A tyrosine on a surface loop marks this binding site, next to a helix that offers a hydrophobic patch built around a phenylalanine. The target is a bacterial ATP-binding cassette domain-containing protein, and the binder is a 65-residue minibinder with two helices. All structures and binding outcomes described here are computed, not measured.

Target sequence: MIEVENLSKEYGAFRALDDISFAVEKGEILGFLGPNGAGKTTMMRILTCFFPPTRGKARVAGFDCFEDSIKVRQRIGYLPERVPLYEDMTVADYLTFVAGIKGTPAGELKRKVGQIMADCGLEDVRHKLIRAISRGYRQRVGIAQALVNDPEVLILDEPTVGLDPKQIKEIRKLIKDLAGRHTVILSTHILPEVSILCGRVIIINKGKLVAVDSPENLAASSGKRTLLRIAGNGEAIEREVAALPGVRGVSREQAGGSGITLIVNFEDERQGRQGINALVDREHWDLLEMRPLEASLEDIFIQLVTKEEA

Starting design: QRRRRERRRDRRFRRMTEKRARKEFKKMYKRLKSRGASSKSLEKFEKFAEELMQFFYFFGFKEEN

In silico complex, binder last:
Amino acid sequence: MIEVENLSKEYGAFRALDDISFAVEKGEILGFLGPNGAGKTTMMRILTCFFPPTRGKARVAGFDCFEDSIKVRQRIGYLPERVPLYEDMTVADYLTFVAGIKGTPAGELKRKVGQIMADCGLEDVRHKLIRAISRGYRQRVGIAQALVNDPEVLILDEPTVGLDPKQIKEIRKLIKDLAGRHTVILSTHILPEVSILCGRVIIINKGKLVAVDSPENLAASSGKRTLLRIAGNGEAIEREVAALPGVRGVSREQAGGSGITLIVNFEDERQGRQGINALVDREHWDLLEMRPLEASLEDIFIQLVTKEEA
Amino acid sequence: QRRRRERRRDRRFRRMTEKRARKEFKKMYKRLKSRGASSKSLEKFEKFAEELMQFFYFFGFKEEN
Repeated sequence: MIEVENLSKEYGAFRALDDISFAVEKGEILGFLGPNGAGKTTMMRILTCFFPPTRGKARVAGFDCFEDSIKVRQRIGYLPERVPLYEDMTVADYLTFVAGIKGTPAGELKRKVGQIMADCGLEDVRHKLIRAISRGYRQRVGIAQALVNDPEVLILDEPTVGLDPKQIKEIRKLIKDLAGRHTVILSTHILPEVSILCGRVIIINKGKLVAVDSPENLAASSGKRTLLRIAGNGEAIEREVAALPGVRGVSREQAGGSGITLIVNFEDERQGRQGINALVDREHWDLLEMRPLEASLEDIFIQLVTKEEA
Repeated sequence: QRRRRERRRDRRFRRMTEKRARKEFKKMYKRLKSRGASSKSLEKFEKFAEELMQFFYFFGFKEEN
């Protein structure tokens, strides 16, 4: 449904996207995850035909975004970070107005707008002025306007930013319900959204694709982690544990406990655990706690975006 | 930049979409005025209409071919 091949985008000397390749299957929800400034908005702009790539190809619904932009625009719905709204219109009037502009025939406007309001949970606010509805409802209006042309593909830019926790949960449910009828790509810097909504995620940093996998597989790739708490000289303990075979890395946890608390990432869990046991025995360390930790998408995301790529 | 060039087919689509949008803006402006909208409110509508025109020139539309 979406195909991106060796895509680059440059603004003068600045390379906003650098040789990006990925695909989105029909009916899939793909997350485009990265820090602000990583290239997420630039990718969304290319996929919505705002401007062409400098090099490479992007196709949506089988059509090239550059050569066939009209056909692409007819098949996409777009939620930008800031949706143009007019606060002095009712919800129904705004959606009717947008639908007319997008080419909905006059005889179909009432039916189309009614259907879209039902799909987006806007029926109870249909006659309220947009200035009088919550940010959560305003976001639903933004999603509704993206749907008026019956798109095959939804492109959602930061769809929950600025919402409170209840509103975020409601918008996430709406997006998930819509994914049954649409192929979805969404950008976010919020890790829970990827875990909750997306079957696959792309992690982007500094214009480069650094990982592609399911949220579950990415979390698992953080490796097995173990919390290790030992009384004694923390600097020496950290250094010796970090040097063990089978240990990928060690970080010191900021904690208010006695002794040193380490998070140990294993490359080889059996070998690393054997090494820790041997060190504890040989050095007569006072082992206070050793327990496995659950895999964390946050940890792997931080690792990937703070690491300089070669 | 060098890949971004004006396409003849895209230019025609944009002109047709702009004409449709301007027609709908004029209709809504007249409706708001006839309902007693203040000059300040009408000025806000015109600013919104400009912003919306930018948005629709670059993002998805449904068109009959």

At the start, the binder's first helix runs from the target's F66 and I70, past I101 and F97, to Y86. Its second helix returns across the site, laying binder F45, F48, L52, F55 and F56 against a mostly nonpolar surface. Every replacement is in the binder, and each trial is built on and compared with the running best.

## Trial 1: R4W+R7L+F13M

R4W+R7L+F13M leaves predicted affinity about the same. In the binder's first helix, position 4 has no steady partner before or after, L7 gives up the arginine's contact with target F66, and M13 meets target I70 as the phenylalanine does. This stretch seems tolerant of these side chains. The starting design remains the running best.

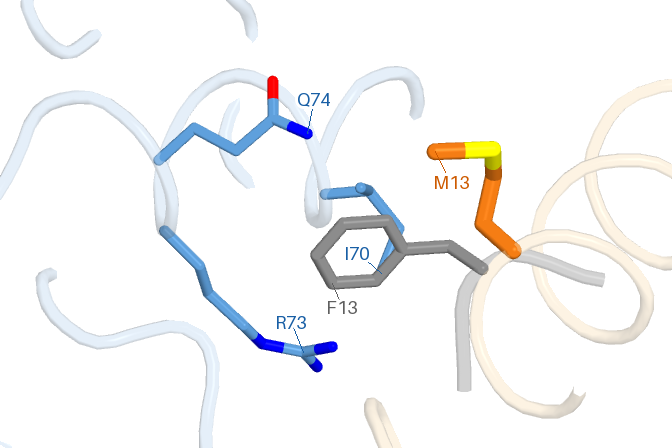
F13M beside target I70, R73 and Q74, with the old side chain gray, the new one orange and the target's residues blue. Only one of the repeated predictions is pictured each time, with dashes for its possible hydrogen bonds; the text counts only contacts that most of the models share.

## Trial 2: R3S+R9K+F56N

R3S+R9K+F56N ranks level with the running best and is not kept. Binder positions 3 and 9 only graze the target to begin with. In the second helix, F56 rests against target V98 and K102, whereas the polar N56 merely brushes target F50. The binder shifts, and its Q1 and R2 gain backbone hydrogen bonds to target E67, which may offset the loss.

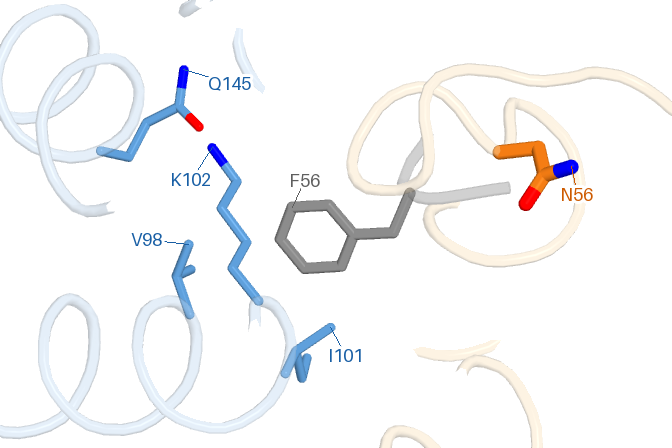
F56N with target V98, I101, K102 and Q145.

## Trial 3: R7W+K44L

With R7W+K44L, predicted affinity is essentially unchanged. The broad ring of binder W7 reaches target F50, F51 and P52 as well as F66, while position 44 stays at the fringe of target Y86. The added contact brings no evident benefit, and neither replacement is carried forward.

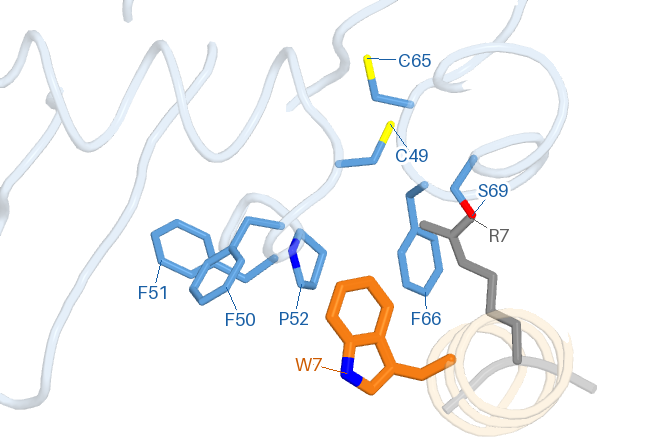
R7W among target F50, F51, P52 and F66.

## Trial 4: F48M+F59G+G60I

F48M+F59G+G60I increases predicted affinity and becomes the running best. In the middle of the second helix, M48 keeps the phenylalanine's target partners: P84, L85, Y86, Y94 and F97. In the binder's tail, G59 loses faint contacts with target F50 and R73, and I60 skims R73 as the glycine does.

The pose shifts, bringing binder L32 to target M89 and binder K44 to target Y86, while binder F25 leaves target F97 and I101. Flexible methionine may fit the patch better than a rigid ring, but this trial cannot separate the replacements.

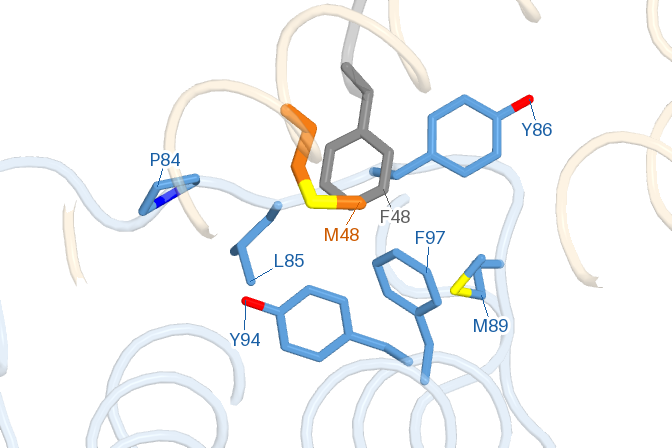
F48M surrounded by target P84, L85, Y86, Y94 and F97.

## Trial 5: M28L+F58G

M28L+F58G ranks far lower and is discarded. In the running best, M28 of the first helix lies against target M89 and F97, and F58 in the tail against target F50. The variant cannot be placed reliably, so its contacts are unknown. Branching at position 28, loss of the ring at 58, or both could be responsible.

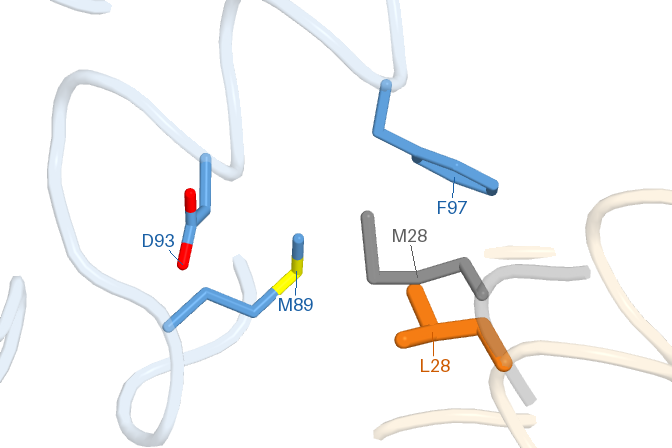
M28L near target M89, D93 and F97.

## Trial 6: Y57E

Y57E is expected to reduce affinity, so the tyrosine stays. At the end of the second helix, Y57 forms a hydrogen bond to the backbone of target I101. Glutamate loses that bond and lies against target K102. A neighbor of opposite charge apparently does not make up for tyrosine's reach and its hydroxyl group.

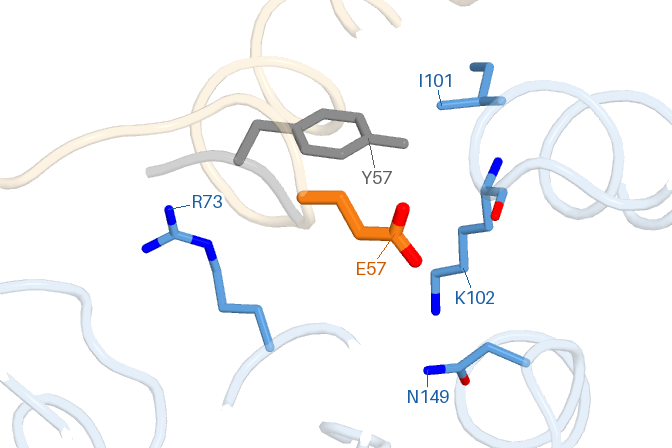
Y57E with target R73, I101 and K102.

## Trial 7: F45L

Predicted affinity decreases with F45L. From the second helix, F45 spans target Y86, M89 and F97, but leucine reaches only Y86. Binder L32 also loses its contacts with target Y86 and M89, and binder S41 loses a hydrogen bond to Y86. The large ring probably bridges the target's loop and helix while steadying its own neighbors. F45 is retained.

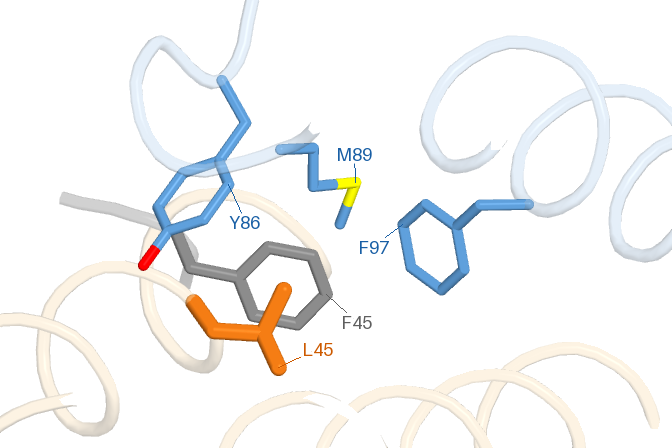
F45L facing target Y86, M89 and F97.

## Trial 8: A37L

A37L is computed to be favorable and joins the running best. In the loop between the binder's helices, alanine hardly reaches target Y86, whereas leucine settles against both Y86 and D88. The longer nonpolar side chain likely covers more of the tyrosine ring, extending the interface at its edge.

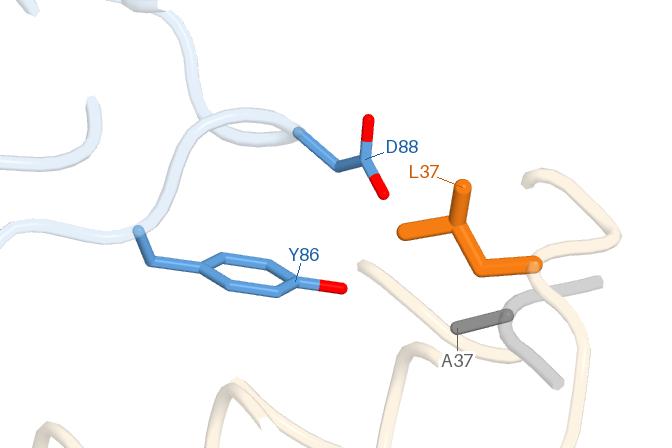
A37L next to target Y86 and D88.

## Trial 9: E24P+R35L

E24P+R35L ranks lower and is set aside. Binder P24 still touches target G100 and I101, but L35 loses the arginine's salt bridge to target D93. The binder shifts, and its Y57 loses the hydrogen bond to target I101. Proline lacks a backbone amide hydrogen and may distort the first helix, though the lost charge pair could matter as much.

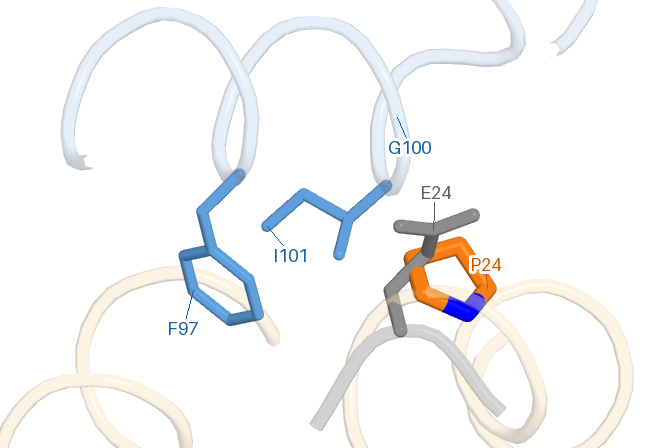
E24P beside target F97, G100 and I101.

## Trial 10: D10H+F13E+F45L

For D10H+F13E+F45L, predicted affinity is much lower, and the running best stands. Binder H10 loses the aspartate's contact with target I70, and E13 puts a charge against that nonpolar residue. Binder L45 touches target Y86 and M89 and makes a backbone hydrogen bond to Y86, but again misses F97. Binder L32 and L37 also come away from Y86. F45L is unfavorable alone in trial 7, and the other replacements may add to the cost.

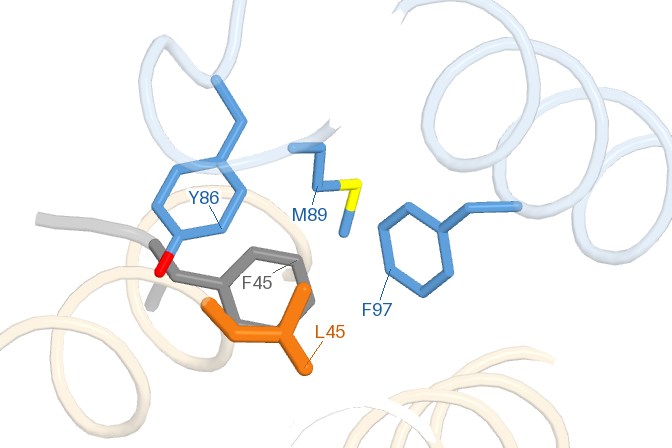
F45L with target Y86, M89 and F97.

## Trial 11: F55L+F58G

F55L+F58G ranks higher, and both replacements are carried forward. Binder L55 keeps target Y78 and P80 but releases P84. G58 trades the ring's contact with target F50 for a backbone hydrogen bond to target R73, and binder I60 gains a backbone-to-backbone hydrogen bond with F50.

Glycine's flexibility may let the tail lie closer to the target, although neither replacement is tested alone. Since F58G is compatible with a gain here, M28L becomes the likelier cause of the drop in trial 5.

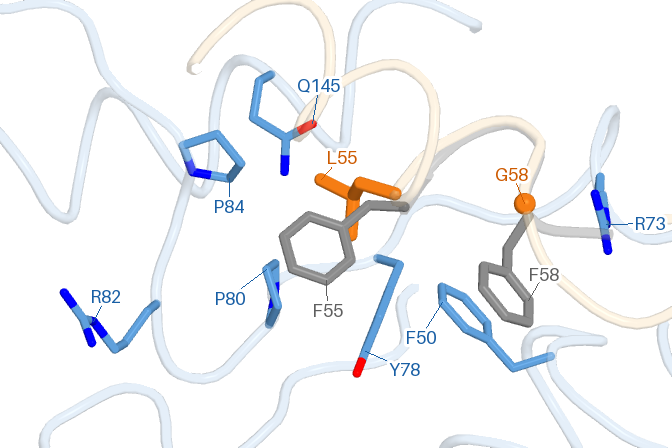
F55L+F58G with target F50, R73, Y78, P80 and P84.

## Trial 12: F13E+M48F

F13E+M48F lowers predicted affinity and is not adopted. Both positions keep their target partners: I70 for binder 13, and the patch from P84 to F97 for binder 48. Contacts along the first helix rearrange, with binder F25 regaining target F97 and I101 while binder E24 loses F97 and G100. Either the new charge or the restored ring could account for the decline.

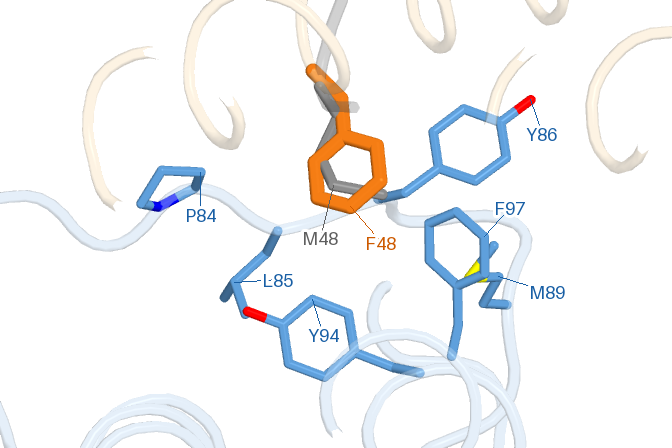
M48F among target P84, L85, Y86, Y94 and F97.

## Trial 13: M48F

M48F alone is computed to be unfavorable, so methionine stays. The ring touches all of methionine's target partners and adds M89, yet binder K44 loses target Y86 and binder A49 loses target F97. A bulky, rigid ring may keep its neighbors from seating well. This isolates a preference for methionine and suggests that F48M contributes to the gain in trial 4.

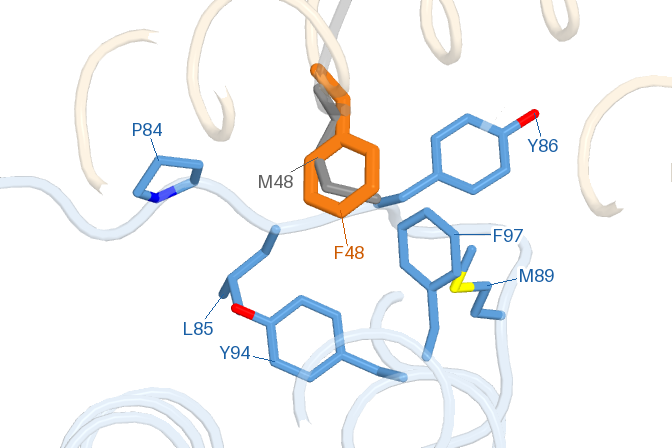
M48F with target P84, Y86, M89, Y94 and F97.

## Trial 14: R20E+M48T

Predicted affinity is lower with R20E+M48T, and the pair is dropped. Binder R20 hydrogen-bonds to the backbone of target I101 and touches G103, whereas E20 finds no lasting partner. Binder T48 keeps target P84, L85 and Y86 but falls short of Y94 and F97, and the pose shifts. Both new side chains are shorter, and either loss of reach could explain the result.

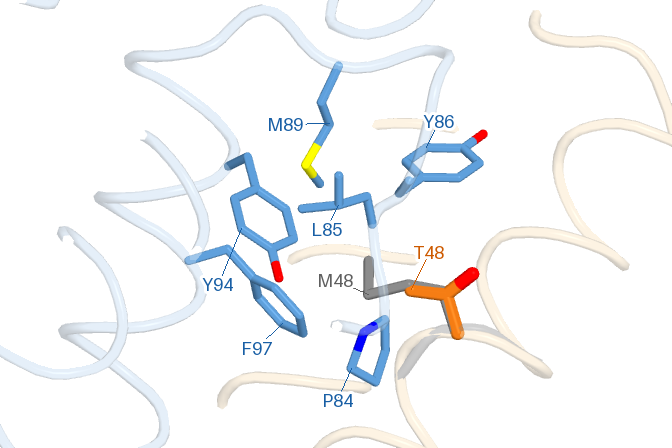
M48T facing target P84, L85, Y86, Y94 and F97.

## Trial 15: D10H+M48F+Y57Q

D10H+M48F+Y57Q is expected to reduce affinity and is not kept. Binder H10 leaves target I70, and with F48 present, binder K44 and A49 again lose their contacts. Binder Q57 only grazes target R73, giving up the tyrosine's hydrogen bonds with R73 and I101. Because M48F is unfavorable by itself, the share of the other replacements is uncertain.

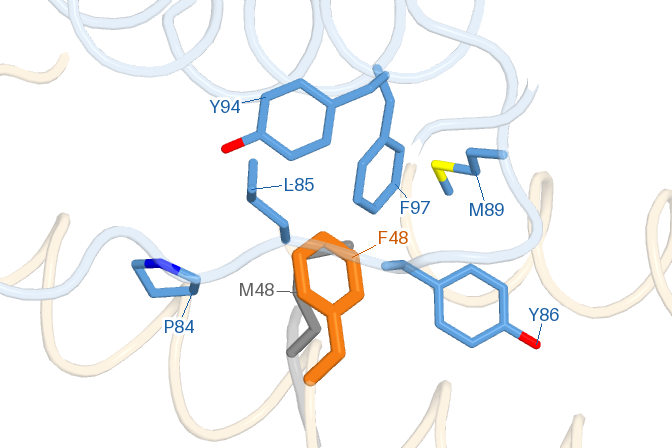
M48F against target P84, L85, Y86, Y94 and F97.

## Trial 16: S41R

S41R makes no appreciable difference to predicted affinity, and serine is retained. Early in the second helix, R41 keeps the backbone hydrogen bond to target Y86 and exchanges serine's side-chain bonds to Y86 and D88 for a salt bridge with D88. It also brings a positive charge near target R131, so gains and losses plausibly cancel.

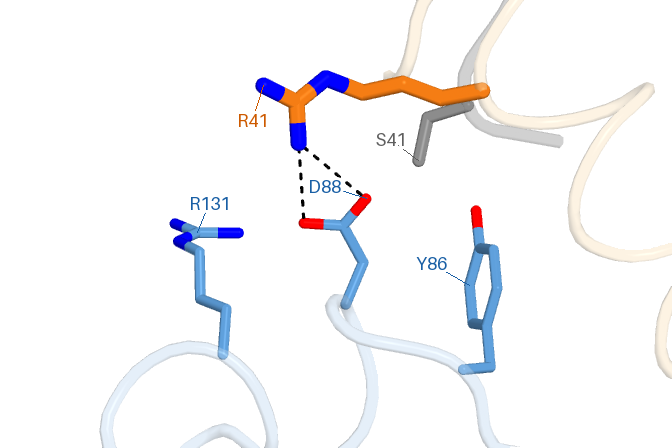
S41R near target Y86, D88 and R131.

## Trial 17: L42A+F45K

L42A+F45K ranks far lower and is rejected. In the running best, binder L42 only skims target Y86, while F45 covers target Y86, M89 and F97. No dependable structure emerges for the variant complex. A charged lysine on this hydrophobic patch is the likelier cause, consistent with the cost of F45L, but an effect of L42A cannot be excluded.

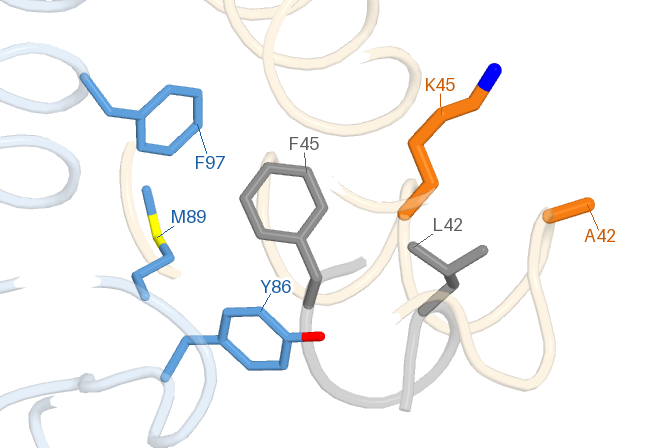
L42A+F45K laid onto the earlier design's pose, with target Y86, M89 and F97.

## The final design

The overall best is the design from trial 11. It carries A37L+F48M+F55L+F58G+F59G+G60I, ranks far higher than the start and has a confidently predicted interface.

Final sequence: QRRRRERRRDRRFRRMTEKRARKEFKKMYKRLKSRGLSSKSLEKFEKMAEELMQLFYGGIFKEEN

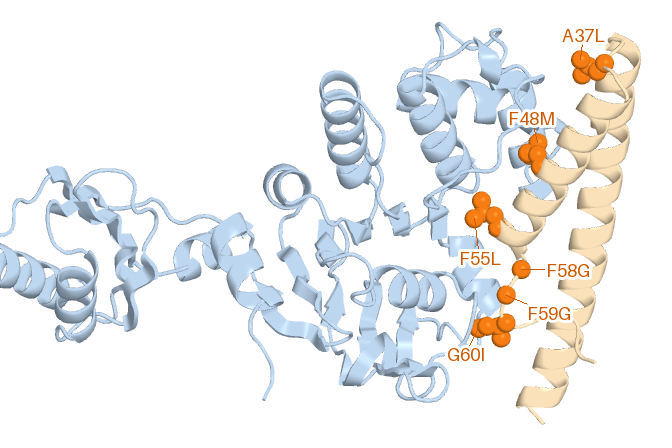
The whole final complex, with the target pale blue, the binder pale orange and the side chains that differ from the start as orange spheres.

## What this target wants

The predictions favor a well-fitted hydrophobic cover over target Y86, M89, Y94 and F97. On the binder, that means phenylalanine at 45, a long, flexible methionine at 48 and leucine at 37 against target Y86. Methionine at binder position 28 is probably worth keeping too.

Around this core, they favor hydrogen bonds involving backbone atoms: binder Y57, and perhaps R20, to target I101, and the binder's tail to target R73 and F50. Binder L55 and the G58, G59 and I60 tail belong to favorable combinations, with their individual roles unresolved. Binder position 41 accepts serine or arginine beside target D88, and added bulk near the binder's N-terminus brings no predicted gain.

The replacements to avoid are a smaller or charged side chain at 45, phenylalanine at 48 and glutamate at 57. Threonine at 48, leucine at 28 or 35, proline at 24, histidine at 10, glutamine at 57 and glutamate at 13 or 20 are also suspect, though each is seen only in combination.